Substitutions in a minibinder against an ABM domain protein

The target was an ABM domain-containing protein from the Terrabacteria group.

Target sequence: MYARVTVLEIDTTRVSVDAALETYLEKALPELRKQNGYEGIYMLSTPEGRGLVMTLWSTAEAADVSSPVGFYADVLSEFVTVFKAPPGRECYQVRFADVPAPTGA

Starting binder sequence: SSEEEEEERERLKEEIRRAIEWAERLLEAIADEDSPEARRKRRFLENLLVFLRVLLAKGDKIDVDHLRELVRYARRRLREAASQ

Modelled complex:
Amino acid sequence: MYARVTVLEIDTTRVSVDAALETYLEKALPELRKQNGYEGIYMLSTPEGRGLVMTLWSTAEAADVSSPVGFYADVLSEFVTVFKAPPGRECYQVRFADVPAPTGA
Amino acid sequence: SSEEEEEERERLKEEIRRAIEWAERLLEAIADEDSPEARRKRRFLENLLVFLRVLLAKGDKIDVDHLRELVRYARRRLREAASQ
């Protein structure tokens, strides 16, 4: 299992953290879930607007940040006006995971 | 003034175009390398290229002070990559 990690910082004077999350869930997640090898997502934030989006993939090729380029550009077009800096993106291999099954989900 | 802001915006857009060309040259310089370091640098440059192209396309819709900061950050990242 592989992770694509995007580290970002939004300007909270331009958009709230909650509004940015809502936009991502509406505009990006449905298309992301259709991609081959998609296995999940964690979205982390601080109140100051620092964010981390970790997407999980079955293969290294699926996790490659250069693929699909069109999807990333489309998502970025929704957010570039509120970013404080260019996002950082990197791929990782998941070496260990211990995630209990959620109850009542 | 508004005229000064539009002149700066055009200068910033030209800086973005030059940064795109520079990133493309850096990618070409490592096109035949297949080390882990070259692959990471390639991914970094490709992601930065996508950002720069989106920034250029949205350049008229971004506040000029904000555009300046984004361009400054992107160019710094390119200089760091070029020195590796």

All structures and binding effects here are model predictions, and experiments might show something different.

We began with K13→R/E46→N in the binder. K13, in helix 1, had no steady target contact, and E46, in helix 2, only grazed the target's S66. Compared with the starting design, this binder showed essentially no change in predicted affinity. Neither new side chain settled against the target, which suggests that these positions mattered little. The start remained the running best.

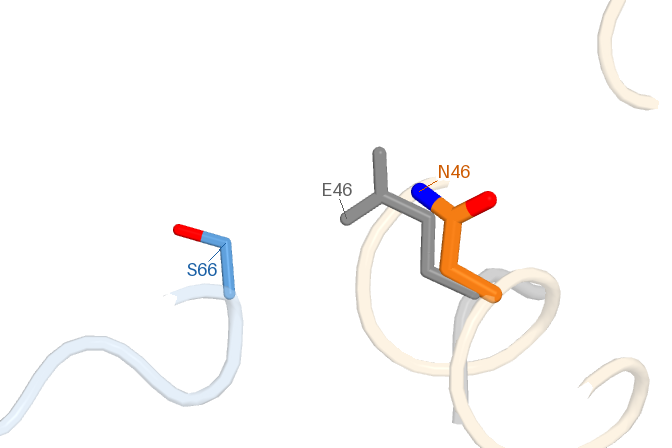
E46→N beside S66, with the old side chain gray, the new one orange and target residues blue. The close-ups each come from a single predicted structure, whose polar contacts are dashed; the discussion ignores those that don't recur across predictions.

Next came I62→L/R77→Q. The binder's loop residue I62 lay against the target's V80 and T81, while R77, in helix 3, had no lasting partner. Predicted binding was judged better, and this became the running best. L62 kept only T81, and Q77 brushed the target's P86. These contacts don't explain the gain, and neither substitution can claim it alone.

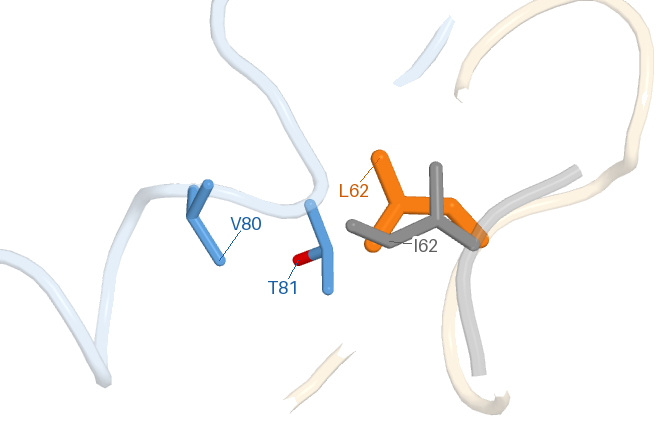
I62→L with the target's V80 and T81.

On that background came F51→W/L62→A/Q77→R. F51, in helix 2, sat among the target's L76, V80, P86 and P87; L62 met T81, and Q77 grazed P86. Modelled binding went down sharply. W51 retained only L76 and P86, and the other two lost touch. Perhaps the larger ring fitted this hydrophobic patch poorly, while alanine was too short to reach.

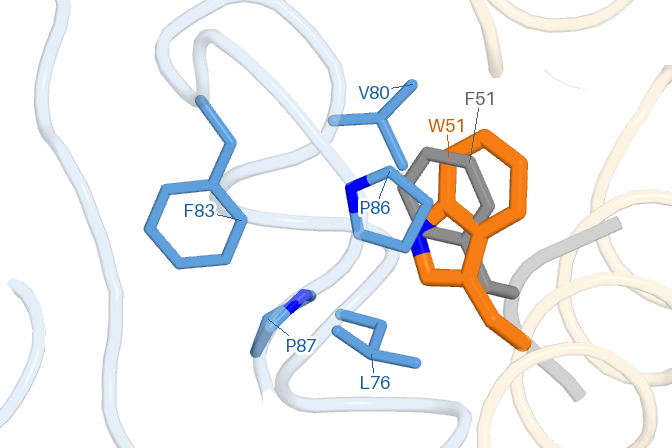
F51→W with the target's L76, V80, F83, P86 and P87.

With R53→P/L62→Y/D63→S, we changed a helix 2 residue free of steady contacts, the leucine on target T81, and a loop aspartate salt-bridged to target R14. Predicted affinity fell far below the running best. Y62 packed against V80 and T81 and hydrogen-bonded to the V80 backbone, but S63 hardly reached R14. The lost bridge may have outweighed those additions, and proline probably disrupted the helix.

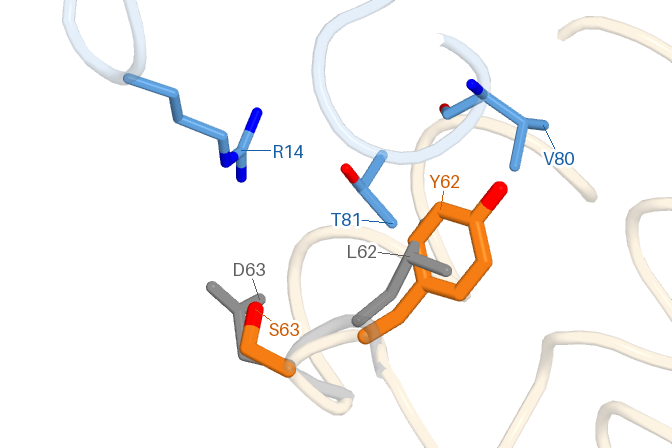
L62→Y/D63→S with the target's R14, V80 and T81.

F51→M/L70→Y replaced the ring on the hydrophobic patch and a helix 3 leucine resting on the target's K84 and A85. This binder showed a large loss of predicted affinity. It could not be placed reliably on the target, so we can only suspect that flexible methionine was a poor stand-in for the ring, or that tyrosine was too bulky.

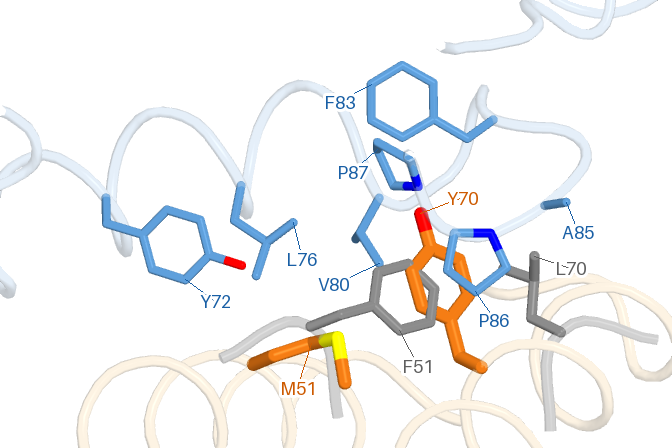
F51→M/L70→Y with target residues including L76, V80, A85 and P86.

In K61→L/A74→K, the original residues only skimmed the target, K61 at T81 and A74 at P86. Modelled binding was judged much worse. Both replacements packed against those partners, and other contacts appeared, but the binder's V54 and K58 left target S77, and its L70 left K84. Filling these margins may have nudged the binder out of position.

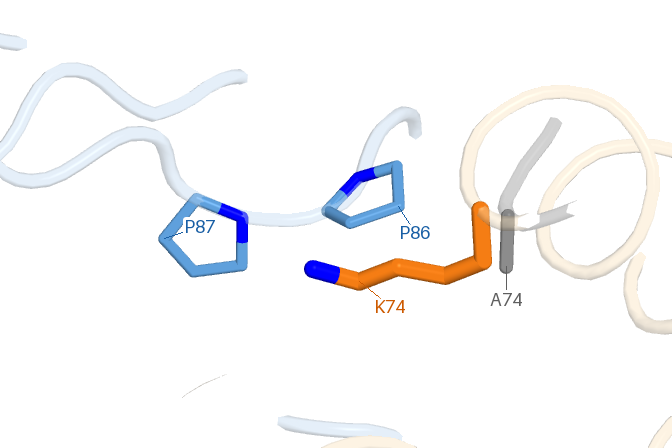
A74→K with the target's P86 and P87.

Then we had K58→R/D63→H. K58, in helix 2, lay along the target's S77 and V80, and D63 paired with R14. Predicted binding went down. R58 kept the lysine's partners, whereas H63 scarcely met R14. The binder's D65 took up a salt bridge to that arginine, but if losing D63 was the problem, this did not make up for it.

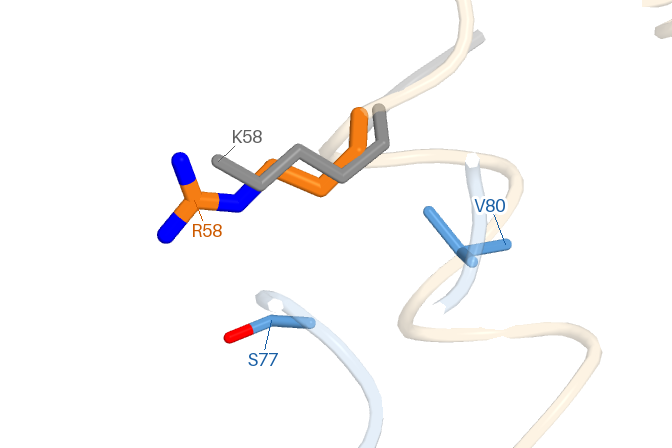
K58→R with the target's S77 and V80.

H66→D/L70→M/Y73→R reworked helix 3. H66 had nestled against the target's R14, T81 and V82, hydrogen-bonding to R14 and the F83 backbone. L70 covered K84 and A85, and Y73 covered A85 and P86. Computed affinity decreased greatly. D66 bridged to R14, which lost the binder's D63, and M70 moved to T81. R73 reached the target's D11, K84 and F83 backbone, but approached the like-charged R14. New salt bridges were apparently poor compensation for the original packing.

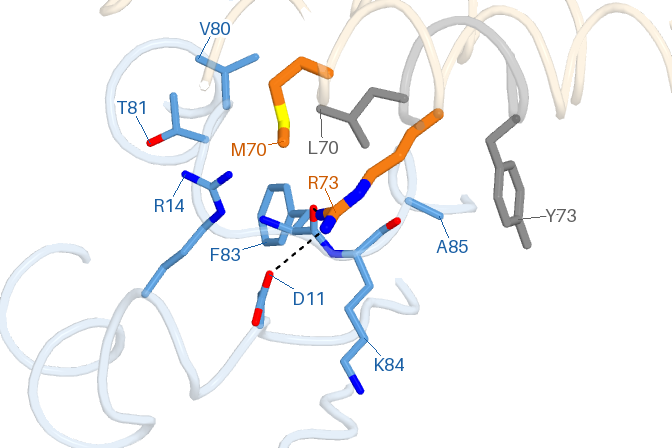
L70→M/Y73→R with target residues including D11, R14, F83 and K84.

Consider R43→S/F51→W/L70→R. R43, in helix 2, formed a salt bridge with the target's D64, F51 filled the hydrophobic patch, and L70 rested on K84 and A85. The variant showed a steep loss of predicted affinity. S43 lost the bridge, and W51 exchanged the target's V80 and P87 for F83 and A85. R70 bonded to D11 and the F83 backbone but left A85. Neighbouring contacts also slipped, suggesting a disturbed fit.

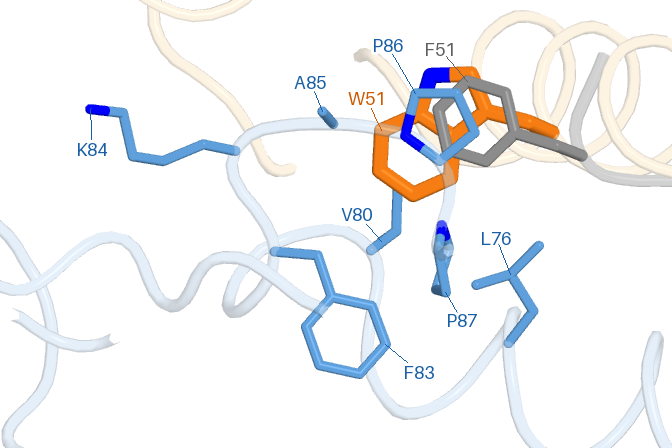
F51→W with target residues including L76, V80, F83 and P86.

R40→M/L48→V/L55→F lay entirely in helix 2. R40 had no steady partner, L48 leaned on the target's P86, and L55 just reached V80. Predicted binding was judged far worse, and no dependable arrangement emerged. Valine is shorter and less suited to helices than leucine, and phenylalanine needs more room, so either might have contributed.

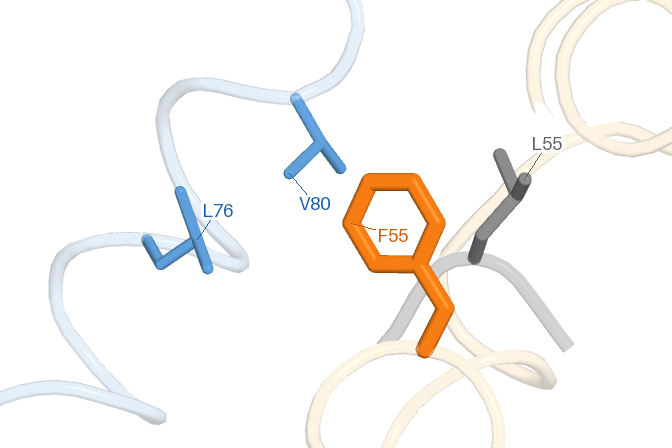
L55→F with the target's L76 and V80.

N47→E/H66→S changed the helix 2 asparagine lying against the target's R89, along with the histidine on its R14 and T81–F83 loop. Modelled binding dropped a long way. E47 gained salt bridges to the target's R4 and R89, but S66 kept only a hydrogen bond to R14. The likely cost was the histidine's packing and backbone bond, which little serine did not reproduce.

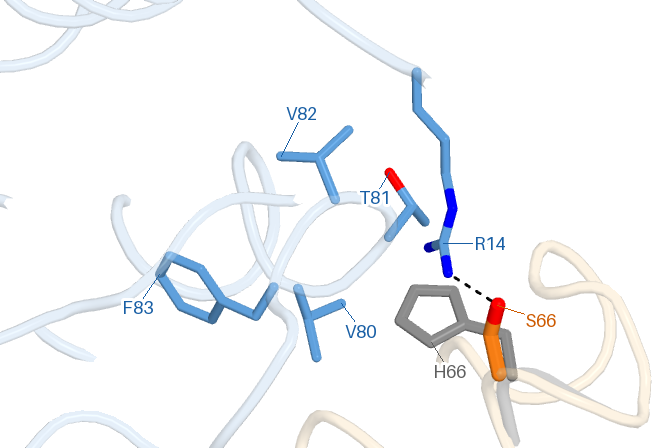
H66→S with the target's R14 and V80 through F83.

In D63→T/Y73→W, the aspartate had been paired with target R14, and the tyrosine had covered A85 and P86. Predicted affinity decreased relative to the running best. W73 held the same partners, while T63 only brushed R14. As with serine and histidine at 63, the missing negative charge was a plausible cause.

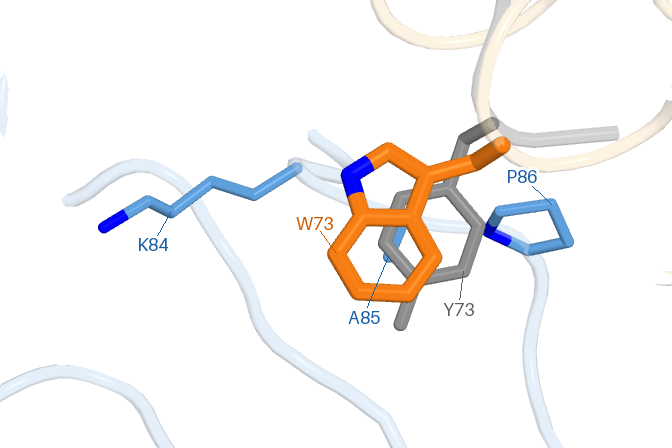
Y73→W with the target's K84, A85 and P86.

We turned to E28→R/R53→I/Y73→I. Neither E28, in helix 1, nor R53 had steady target contacts, while Y73 lay over the target's A85 and P86. This binder showed a gain in predicted affinity and became the running best. I73 kept both partners, and the other two stayed off the interface. A compact hydrophobic side chain may suit that small nonpolar surface, though the distant substitutions could also have helped.

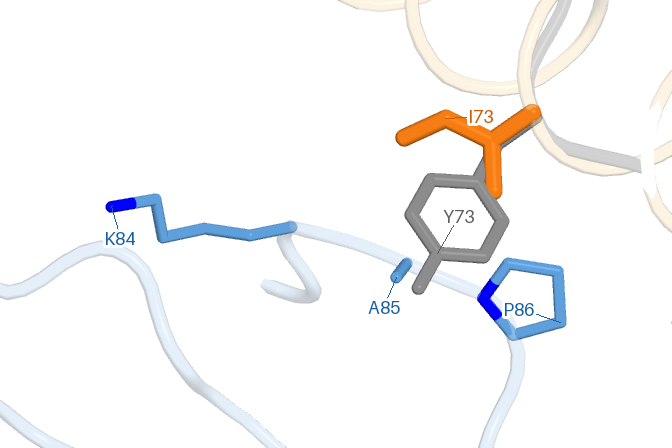
Y73→I with the target's K84, A85 and P86.

From there came V50→I/G59→S, both in helix 2. V50 touched the target's Y72 and A73, and G59 had no regular contact. Modelled binding was judged about equivalent, so the running best stayed. I50 additionally reached the target's P68, and S59 remained unengaged. There seemed to be room for an extra methyl group, with no clear reward.

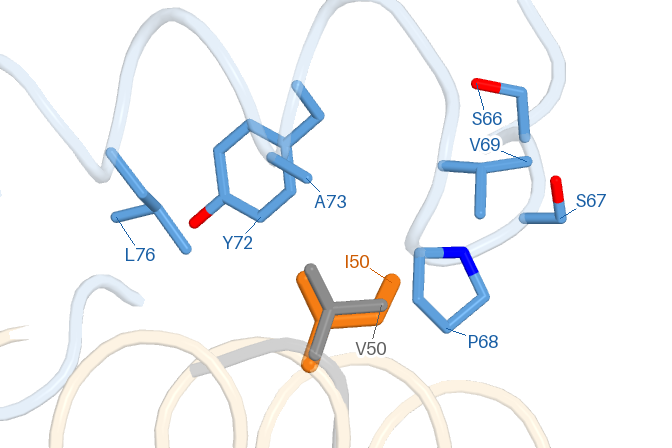
V50→I with target residues including P68, Y72 and A73.

F51→L/V54→M altered the ring on the hydrophobic patch and the nearby valine, which fitted against the target's A73, L76, S77 and V80. Predicted binding went down heavily, and the binder's placement became uncertain. Both replacements were hydrophobic, so shape probably mattered here as well as oiliness.

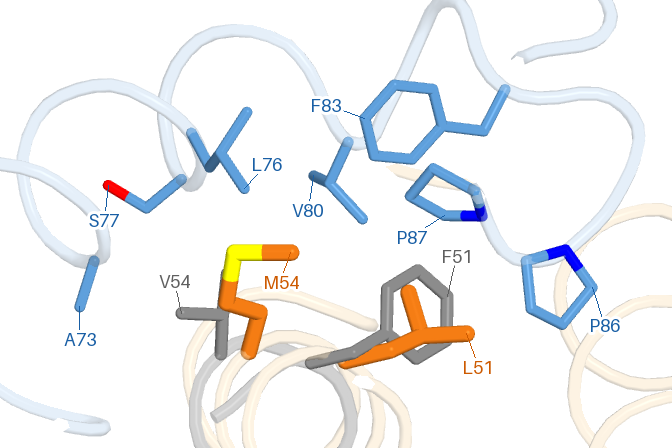
F51→L/V54→M with target residues including A73, L76, V80 and P86.

Then came N47→L/H66→L. In the running best, N47 hydrogen-bonded to the target's R89, and H66 to the backbone of T81 and F83. Computed affinity decreased steeply, with no trustworthy complex to inspect. Leucine side chains cannot form hydrogen bonds, so these substitutions may have left polar target groups without partners.

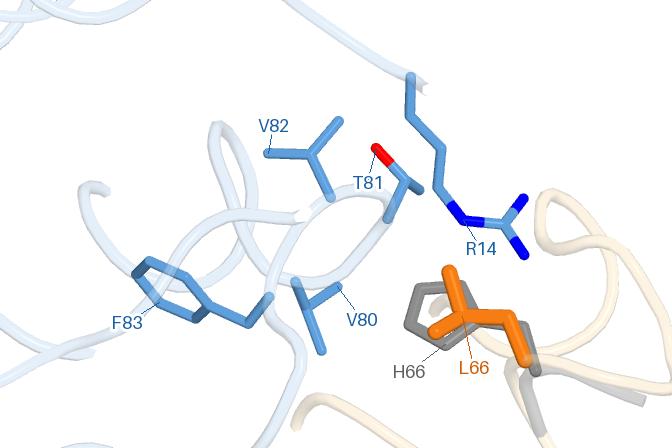
H66→L, laid onto the earlier design's pose, with the target's R14 and V80 through F83.

V54→E/Q77→T changed the valine set against target A73, L76, S77 and V80, and the glutamine grazing P86. This binder showed a large loss of predicted affinity. E54 retained only L76, and T77 made no steady contact. Putting a charge against a mostly nonpolar surface was the likelier problem.

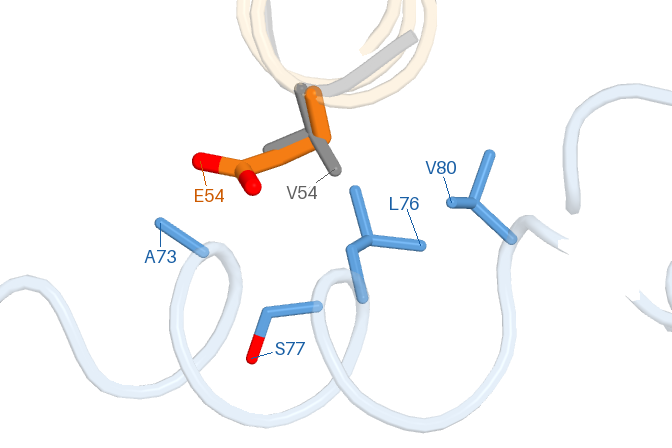
V54→E with the target's A73, L76, S77 and V80.

E3→P/E46→K/S83→A involved one residue from each helix, none in steady contact with the target. Predicted binding was judged about the same, and the running best stayed. K46 grazed the target's S66, and the binder's R43 picked up a salt bridge to E90. These peripheral positions appeared tolerant, even of proline near the chain's start.

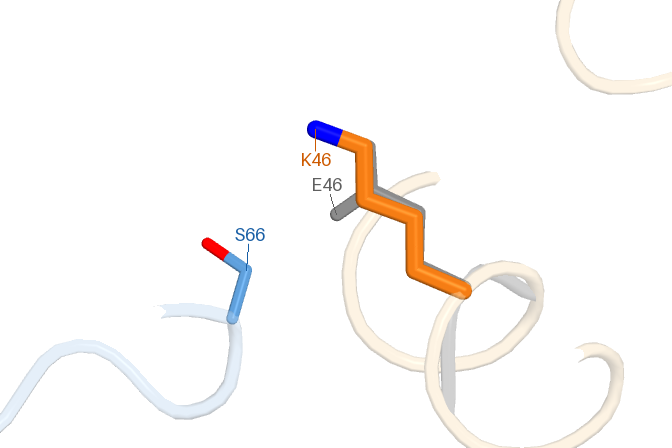
E46→K with the target's S66.

In F51→L/K58→R/Q77→N, F51 had occupied the hydrophobic patch, K58 had lain on target S77 and V80, and Q77 had skimmed P86. Modelled binding fell sharply, and no reliable placement was found. The other substitutions were fairly conservative, which pointed again, without proof, to the loss of phenylalanine.

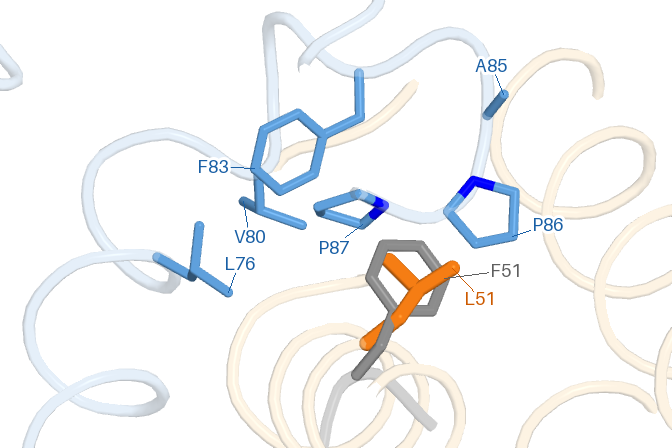
F51→L with target residues including L76, V80, P86 and P87.

The best design overall carried E28→R/R53→I/I62→L/Y73→I/R77→Q. It was predicted to bind far better than the start, with a confidently modelled interface.

Final binder sequence: SSEEEEEERERLKEEIRRAIEWAERLLRAIADEDSPEARRKRRFLENLLVFLIVLLAKGDKLDVDHLRELVRIARRQLREAASQ

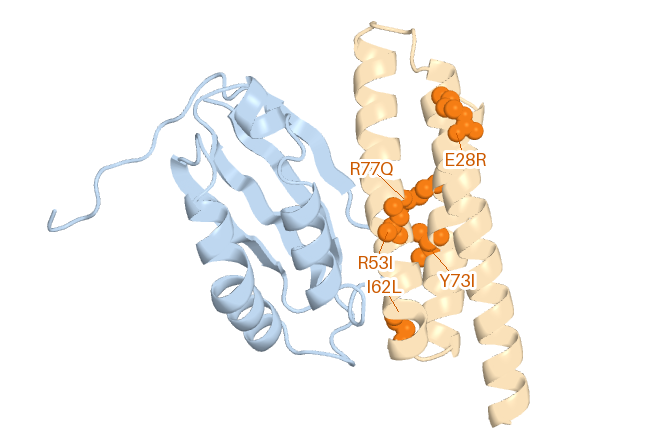
The final complex, with the target pale blue, the binder pale orange and side chains that differ from the start as orange spheres.

So what did this target want? Substitutions always came in groups, so these are inferences. The predictions favored a hydrophobic face on the binder's helix 2, with phenylalanine at 51 against the target's L76, V80, P86 and P87, valine at 54, leucine at 48, and valine or isoleucine at 50. They favored aliphatic side chains along the target's T81–P86 loop: leucine at binder positions 62 and 70, and isoleucine at 73.

Around that packing, they favored keeping the binder's polar partners: D63 for target R14, H66 for the loop backbone, N47 for R89 and R43 for D64, with K58 lying on S77 and V80. The things to avoid were replacing F51, putting charge at 54 or 70, removing the charge at 63, introducing proline mid-helix, crowding the margins, and trading close packing for new salt bridges.